# A minibinder for a bacterial carboxymuconolactone decarboxylase-like protein

The binder covers a patch of helices and loops on a bacterial carboxymuconolactone decarboxylase-like domain-containing protein, where a valine and a tryptophan lie among polar and charged side chains. Every structure described here, and every gain, loss or tie, is computed rather than measured.

Target sequence: MASNRIQPIDIDRVSDPRMAEEFARARREGVPRPESHAIRARVPAVFWSFVNTWNDVFRSGSVDVLIKELCRVYVSQAVQCAYCGGQRLNDAASGGVTEAHYKDVVNFERSDLYDERQRAALSLADAITWDRDVDDAFWQRLYAHFSEPELVELGYFIGFTMGQQRFNRLLNIVIEPDQDAAVQPPVGHASGSQHA

Starting design: SPYQAEYDRLEARLAELKAAIQAARNPDDVRRLLEQYEGTGEQYIDAAHEDGTDDGEQRKTQQELETKAVGRMAKQRIRALS

This is the structural model for those sequences.
């Protein structure tokens, strides 16, 4: 399968100062990664729709951003997007979510690394991702840890990231060689399976 | 690895069960075969966990994911047969 089924724009040639600042912000914060961001930038409306959702639903809102980060990484393992799974929210370790959590995230029901609120969120990510039939006990667990508005937010984010990650997987995105290594996050750590 | 022979045996059985689920002609057969797949998958995951190496951990994660994927495929198969 050919790499980069859709070519990213050249970030260094972005003339819109708002878009250039968004690329700079994403580089400083480590998310979103520049390659997929630069593909969406071919259509400014798509780019800003993604940016607005990312800011309003992932980085903001009432659900802990680190719970949403765990769900994002769970989805990356489930849809097998190594590009997506290599992305990290900076400072997650200072909030208590470490590489050990990311490594074990598919095993969240058996692992002792997660608290029950984290397990409930991951169970929603699991149910959405795998199209599970769910029952009253599933919903009782979610409502033990989240309000209705929080579940709307969390469910929307999971669907949003799953759809985008499945698209990124099909695009076969190639991580560019270190063009600006001083400001880019590490690549390839904690990745899922690859085919040679 | 002292676990390689067990991995090979269980992988062959898992592949056989997955193919049988895909070929099954009625929903009850799909449900029964999925149960066997899940049981065999747990044996594989247990062996991979006991292995304790990075290879074992990768095998555990990959089989956990594959078991979920086979479950989804079985659900779709049941719908098609109903």
């Amino acid at each position: 399968m050919a790499s980069n089924r859709i070519q990213p724009i050249d970030i260094d040639r972005v003339s819109d100062p708002r878009m250039a600042e968004e690329f700079a912000r994403a580089r400083r914060e480590g998310v979103p990664r520049p390659e997929s961001h630069a593909i969406r930038a071919r259509v400014p409306a798509v780019f800003w729709s993604f940016v607005n959702t990312w800011n309003d639903v992932f980085r903001s809102g009432s659900v802990d951003v680190l719970i949403k980060e765990l769900c994002r990484v769970y989805v990356s393992q489930a849809v097998q997007c190594a590009y997506c799974g290599g992305q990290r929210l900076n400072d997650a370790a200072s909030g208590g979510v470490t590489e050990a959590h990311y490594k074990d995230v598919v095993n969240f029901e058996r692992s002792d690394l997660y608290d029950e609120r984290q397990r409930a969120a991951l169970s929603l990510a699991d149910a959405i991702t795998w199209d599970r039939d769910v029952d009253d006990a599933f919903w009782q667990r979610l409502y033990a840890h989240f309000s209705e508005p929080e579940l709307v937010e969390l469910g929307y984010f999971i669907g949003f990231t799953m759809g985008q990650q499945r698209f990124n997987r099909l695009l076969n995105i190639v991580i560019e060689p270190d063009q600006d290594a001083a400001v880019q996050p590490p690549v390839g750590h904690a990745s899922g399976s690859q085919h040679a | 690895s002292p676990y390689q022979a067990e991995y090979d045996r269980l992988e062959a059985r898992l592949a056989e069960l997955k193919a049988a689920i895909q070929a099954a002609r009625n929903p009850d057969d799909v449900r029964r075969l999925l149960e066997q797949y899940e049981g065999t998958g747990e044996q594989y995951i247990d062996a991979a966990h006991e292995d304790g190496t990075d290879d074992g951990e990768q095998r555990k994660t990959q089989q956990e994911l594959e078991t979920k994927a086979v479950g989804r495929m079985a659900k779709q198969r049941i719908r098609a047969l109903s």

This 82-residue minibinder meets the target mainly through helix 3, with some contact from helix 2. Each candidate is made from the best design so far and compared with it.

## Glu57His

Glu57, in binder helix 3, rests against target Lys103. Is Glu57His predicted to make the association less stable?

Result: No, the modelled association becomes more stable, and His57 is kept. It still lies against Lys103 and adds a hydrogen bond to that residue's backbone, which may account for the gain.

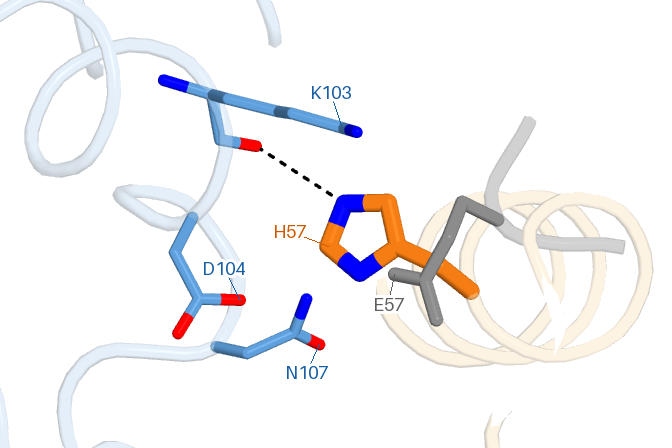
Glu57His, with the old side chain in gray, the new one in orange, and target Lys103, Asp104 and Asn107 in blue. Here and below, any dashes link polar atoms that lie close in one sampled model; some don't hold up in repeat predictions, and the text doesn't count them.

## Leu65Val/Lys68Arg

In binder helix 3, Leu65 touches target Val106, while Lys68 forms a salt bridge with target Asp126 and lies against Trp130, near the like-charged Arg132. How does Leu65Val/Lys68Arg change predicted binding?

Result: It erodes predicted binding, and neither substitution is kept. Val65 touches target Ala78, Val106 and Trp130, and Arg68 adds hydrogen bonds to Tyr74 and the Val106 backbone. Elsewhere, binder Asp54 gains a salt bridge to Lys103 and binder Asp46 loses one to Arg110. These contacts do not readily explain the decline.

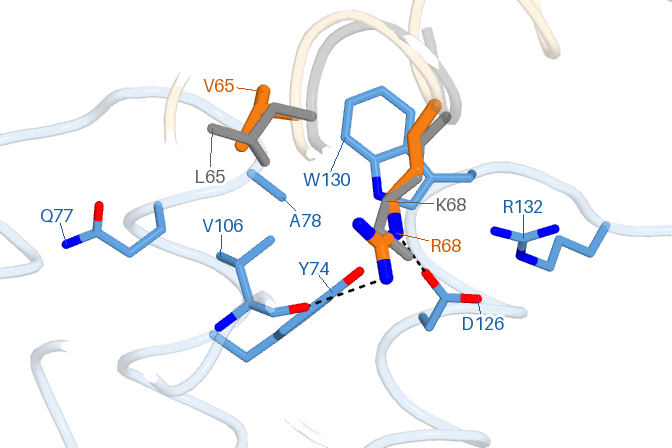
Leu65Val/Lys68Arg with target Tyr74, Val106, Asp126 and Trp130.

## Lys60Trp

Binder Lys60, in helix 3, pairs with target Asp104 and touches Asn107. Does Lys60Trp leave predicted binding unchanged?

Result: No, predicted binding goes down, so Lys60 stays. The binder adopts a different pose, with Trp60 against target Gln77, Ala78, Val106 and Trp130. The large ring may favor this more hydrophobic patch at the expense of the original arrangement.

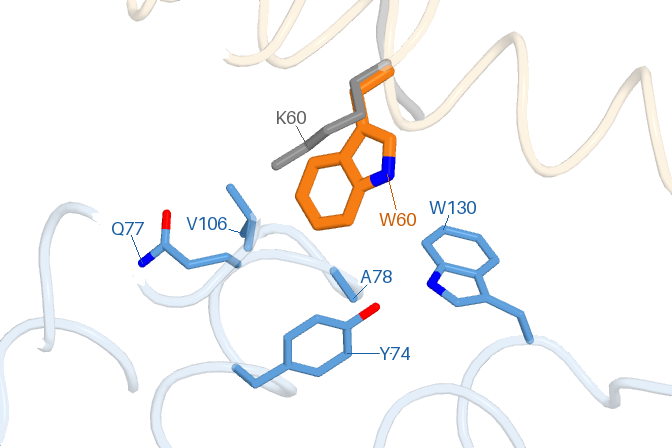
Lys60Trp, with the old binder laid onto the new pose, beside target Gln77, Ala78, Val106 and Trp130.

## Glu42Phe

Glu42, in binder helix 2, forms a salt bridge with target Arg110. Does Glu42Phe confer improved recognition of the target in the model?

Result: No; predicted recognition is essentially unaffected, and Glu42 stays. Phe42 only grazes Arg110, which suggests that the lost salt bridge contributes little.

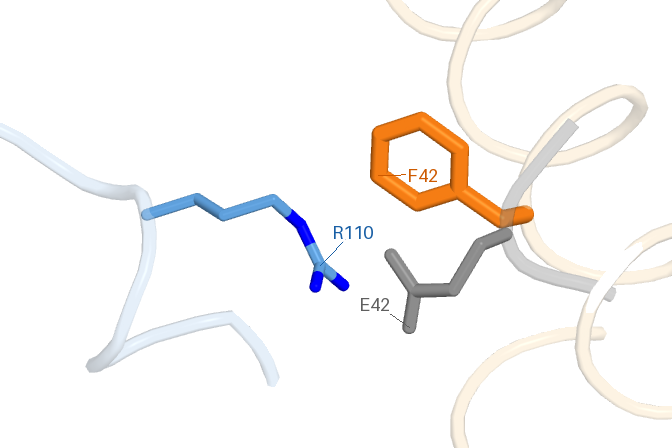
Glu42Phe beside target Arg110.

## Leu65Asn/Arg72Met

Along binder helix 3, Leu65 contacts target Val106, and Arg72 lies on target Trp130 near the positive Arg166. Is Leu65Asn/Arg72Met expected to make the association less stable?

Result: Yes, the predicted association becomes far less stable, and the candidate is dropped. The binder cannot be placed reliably, so its contacts are unknown. Putting polar asparagine against a valine is a plausible cause, though the two substitutions are not tested separately.

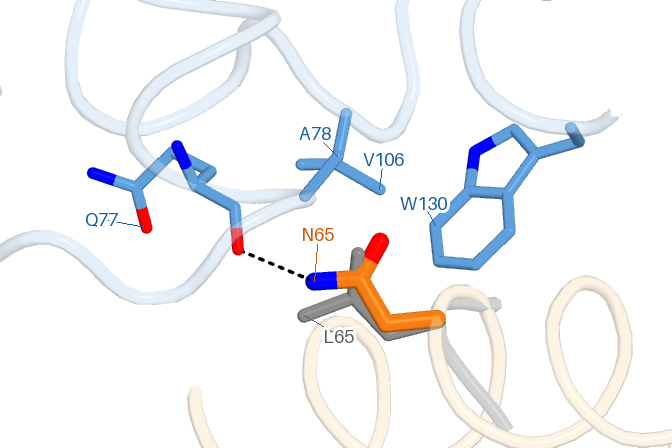
Leu65Asn with target Gln77, Ala78, Val106 and Trp130.

## Glu64Thr/Ala69Asp

In binder helix 3, Glu64 only brushes target Val106, Asn107 and Arg110, and Ala69 just reaches target Trp130. Briefly, how does Glu64Thr/Ala69Asp change predicted binding?

Result: It boosts predicted binding, and both substitutions carry forward. Thr64 sits against Val106 and hydrogen-bonds to Asn107, while Asp69 makes fuller contact with Trp130. Threonine's methyl and hydroxyl seem well matched to a valine beside an asparagine, but the gain belongs to the pair.

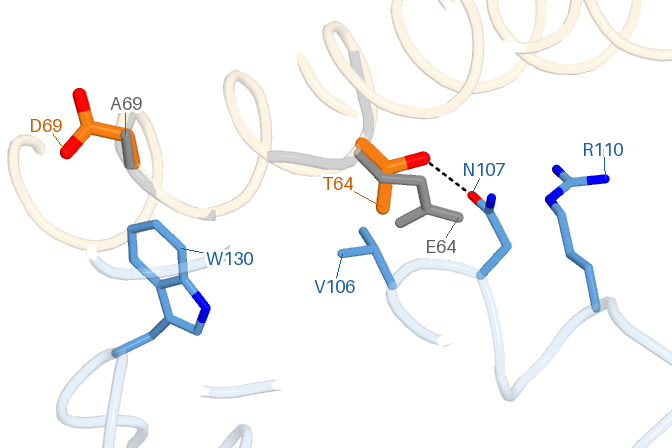
Glu64Thr/Ala69Asp with target Val106, Asn107, Arg110 and Trp130.

## Lys68His

Binder Lys68, in helix 3, bridges to target Asp126 and runs alongside Trp130, close to Arg132. Does Lys68His leave computed binding unchanged?

Result: No, computed binding falls sharply, and Lys68 stays. No dependable bound arrangement emerges. Histidine is shorter than lysine and mostly uncharged, so it probably cannot sustain the salt bridge to Asp126.

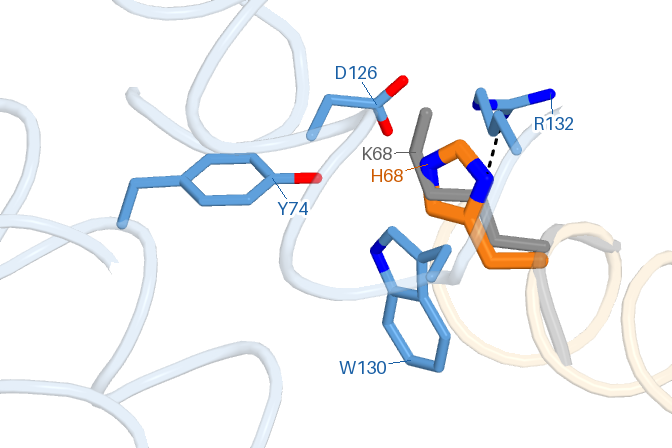
Lys68His with target Tyr74, Asp126, Trp130 and Arg132.

## Lys75Arg

Late in binder helix 3, Lys75 forms salt bridges with target Asp131 and Asp133, touches Asp133 and hydrogen-bonds to the Asp131 backbone. Is Lys75Arg predicted to improve recognition of the target?

Result: Yes, predicted recognition improves, and Arg75 is kept. It gives up the salt bridges, but hydrogen-bonds to the backbones of both target Trp130 and Asp131 and rests against Arg132. Binder Lys68 is also no longer close to the charge of Arg132. Arginine's broad tip, with several hydrogen-bond donors, may suit this stretch of backbone better.

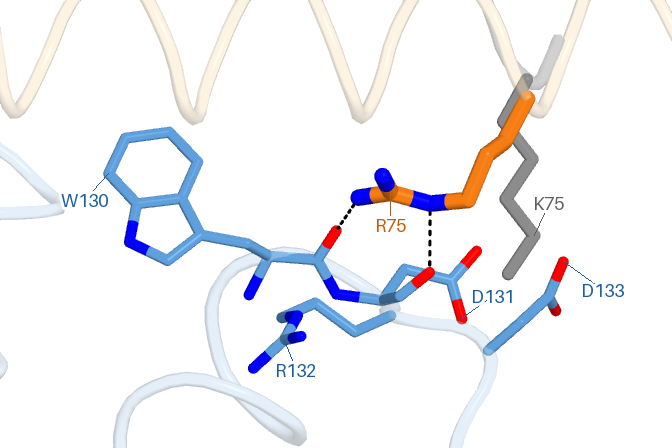
Lys75Arg with target Trp130, Asp131, Arg132 and Asp133.

## Asp46Met/Leu65Phe/Arg72His

Asp46, in binder helix 2, pairs with target Arg110. In helix 3, Leu65 touches target Gln77 and Val106, and Arg72 touches target Trp130. Does Asp46Met/Leu65Phe/Arg72His make the modelled association less stable?

Result: Yes, the modelled association becomes much less stable, and all three are discarded. The binder has no trustworthy placement. Crowding by Phe65 or loss of the Asp46 charge could contribute, but no single substitution can be blamed.

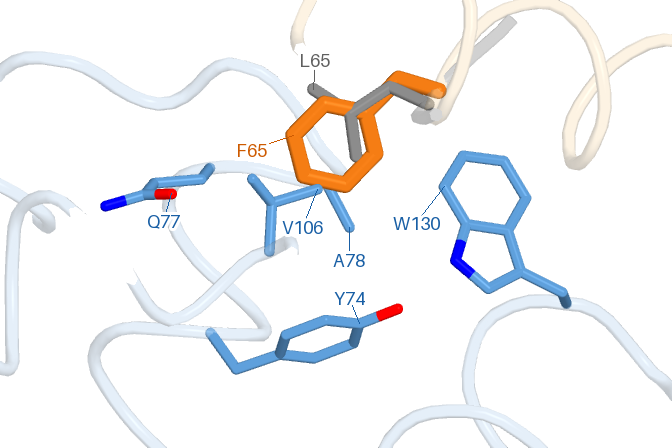
Leu65Phe with target Tyr74, Gln77, Ala78, Val106 and Trp130.

## Lys68His/Arg79Lys

Binder Lys68 pairs with target Asp126 and touches Trp130, while Arg79, near the end of helix 3, pairs with target Asp131. In short, how does Lys68His/Arg79Lys change predicted binding?

Result: It erodes predicted binding, and neither is kept. His68 touches Trp130 and hydrogen-bonds to target Arg132, Lys79 makes no lasting contact, and binder Arg75 now sits near the like charge of Arg132. Both salt bridges are gone. Given the decline with Lys68His alone, losing the one to Asp126 probably matters.

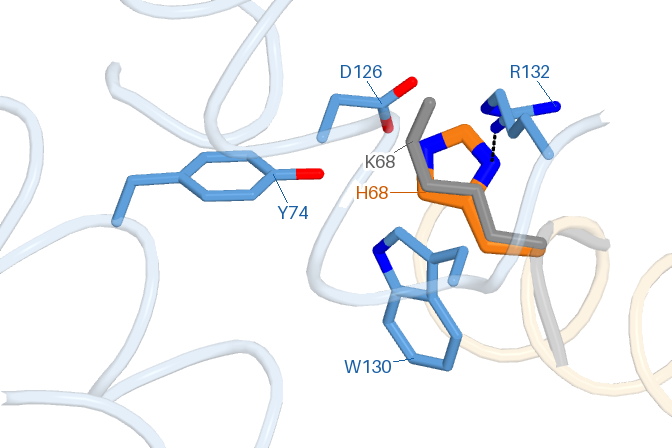
Lys68His in this candidate, beside target Tyr74, Asp126, Trp130 and Arg132.

## Asp54Trp/Asp69Met

In binder helix 3, Asp54 forms a salt bridge with target Lys103, and Asp69 lies against target Trp130. Does Asp54Trp/Asp69Met leave predicted binding unchanged?

Result: Yes, predicted binding is about the same, and the best design so far stands. Trp54 leans on Lys103, and Met69 on Trp130. Nonpolar contact may offset the lost salt bridge, or both positions may simply be tolerant.

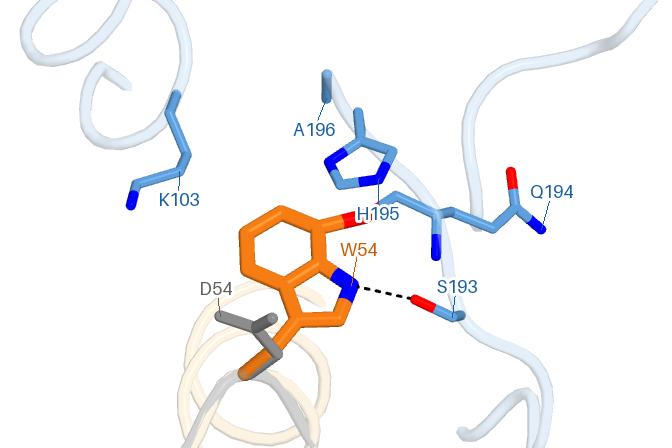
Asp54Trp, with the old binder laid onto the new pose, beside target Lys103 and Ser193 through Ala196.

## Lys60Glu/Asp69Ala

In binder helix 3, Lys60 now touches target Asn107, and Asp69 touches target Trp130. Does Lys60Glu/Asp69Ala confer better predicted recognition?

Result: Yes, predicted recognition improves, and both carry forward. Glu60 keeps the Asn107 contact and adds a salt bridge to target Arg110. Ala69, the starting residue, still meets Trp130, while binder Arg72 again lies near target Arg166. The new charge pair is a plausible reason, though removing an acid from beside the tryptophan may also help.

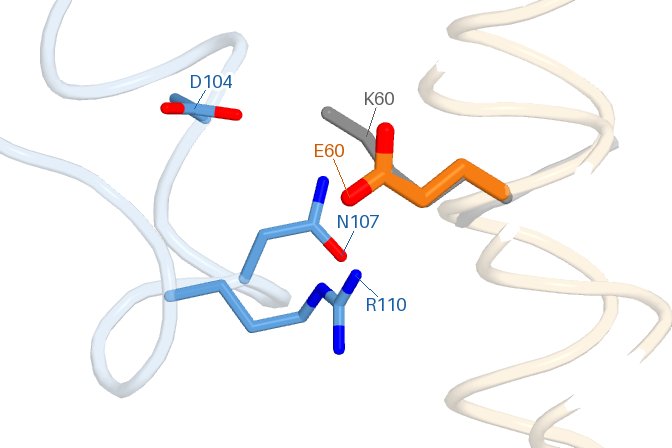
Lys60Glu with target Asp104, Asn107 and Arg110.

## Asp54Glu

Asp54, at the start of binder helix 3, pairs with target Lys103. Is Asp54Glu predicted to make the association less stable?

Result: No, predicted stability is about the same, and the candidate is not adopted. Glu54 makes the same salt bridge, so the flexible lysine apparently accommodates either length of acid.

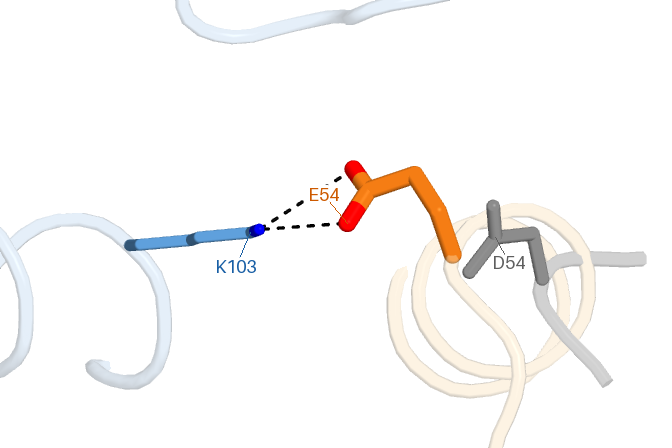
Asp54Glu beside target Lys103.

## Arg9Glu

Arg9, in binder helix 1, has no persistent contact with the target. How does Arg9Glu change computed binding?

Result: It leaves computed binding much as it is, and Arg9 stays. Glu9 does not engage the target either, which likely explains why reversing the charge matters so little.

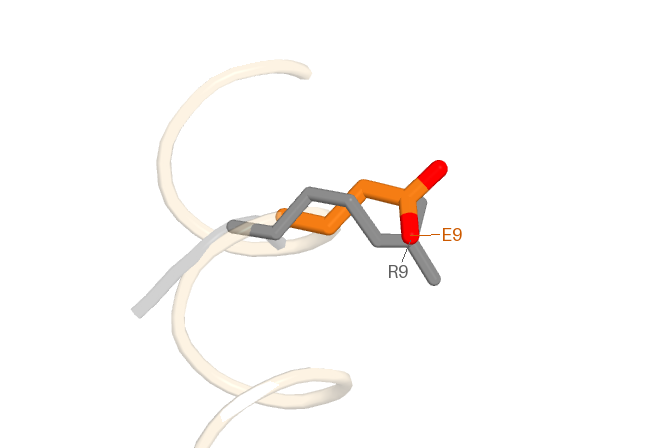
Arg9Glu, with no target residue close enough to be drawn.

## Ile45Trp/Arg72Gln

Ile45, in binder helix 2, rests against target Arg110. Arg72, in helix 3, lies on target Trp130 near Arg166. Does Ile45Trp/Arg72Gln leave predicted binding unchanged?

Result: Yes, predicted binding is roughly unchanged, and neither is kept. Trp45 retains the Arg110 contact and hydrogen-bonds to target Asn107, and Gln72 touches Trp130 without bringing a positive charge near Arg166. However, binder Glu60 loses its hold on Asn107 and Arg110, so gains and losses may cancel.

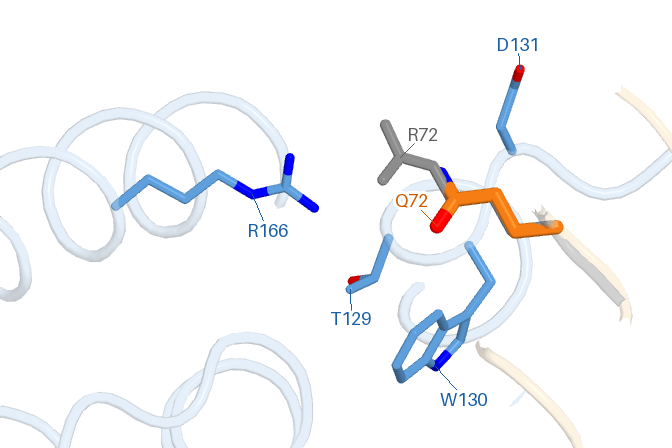
Arg72Gln with target Thr129, Trp130, Asp131 and Arg166.

## Asp54Glu/Glu60Met/Arg72Leu

Along binder helix 3, Asp54 pairs with target Lys103, Glu60 touches target Asn107 and pairs with Arg110, and Arg72 lies on target Trp130 near Arg166. Is Asp54Glu/Glu60Met/Arg72Leu expected to improve recognition?

Result: Yes, predicted recognition improves, and all three are kept. Glu54 preserves its salt bridge, Met60 retains only the Asn107 contact, and Leu72 lies on Trp130. Binder Lys68 fits more closely against target Asp126, while Arg75 loses contact with target Arg132. Since Asp54Glu alone is neutral, the other two probably matter more. Leucine may help by offering the tryptophan a nonpolar partner that Arg166 does not repel.

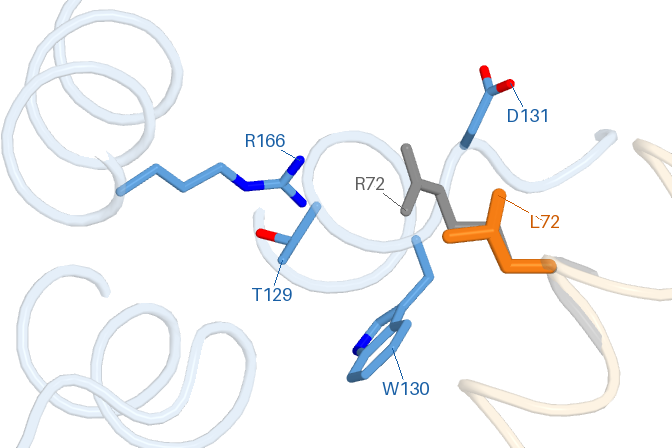
Arg72Leu with target Thr129, Trp130, Asp131 and Arg166.

## What this target wants from a binder

The best design overall differs from the start by Asp54Glu/Glu57His/Lys60Met/Glu64Thr/Arg72Leu/Lys75Arg. It ranks far above the start in predicted binding, and its interface is modelled with confidence.

Final design: SPYQAEYDRLEARLAELKAAIQAARNPDDVRRLLEQYEGTGEQYIDAAHEDGTEDGHQRMTQQTLETKAVGLMARQRIRALS

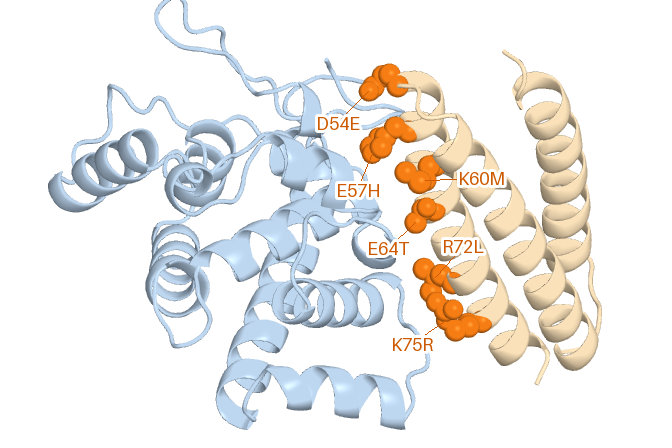
The whole final complex, with the target in pale blue, the binder in pale orange and the side chains that differ from the start as orange spheres.

The predictions favor a helix that lays small or medium, uncharged side chains over the target's nonpolar spots: binder Thr61, Thr64 and Leu65 on target Val106, and Ala69 and Leu72 on target Trp130. They also favor lysine at binder position 68 to reach Asp126, and arginine at 75 to hydrogen-bond to the backbone of Trp130 and Asp131.

At the other end, the favored binder His57 touches target Lys103 and, in the final model, hydrogen-bonds to Asp104, while Met60 rests on target Asn107. Binder acids at 42 and 46 pair with Arg110, and one at 54 with Lys103, although 42 and 54 appear tolerant of change.

The predictions argue against histidine at 68 and tryptophan at 60. Every candidate that replaces Leu65 also fares worse, though always alongside other substitutions, so leucine is the safer choice there.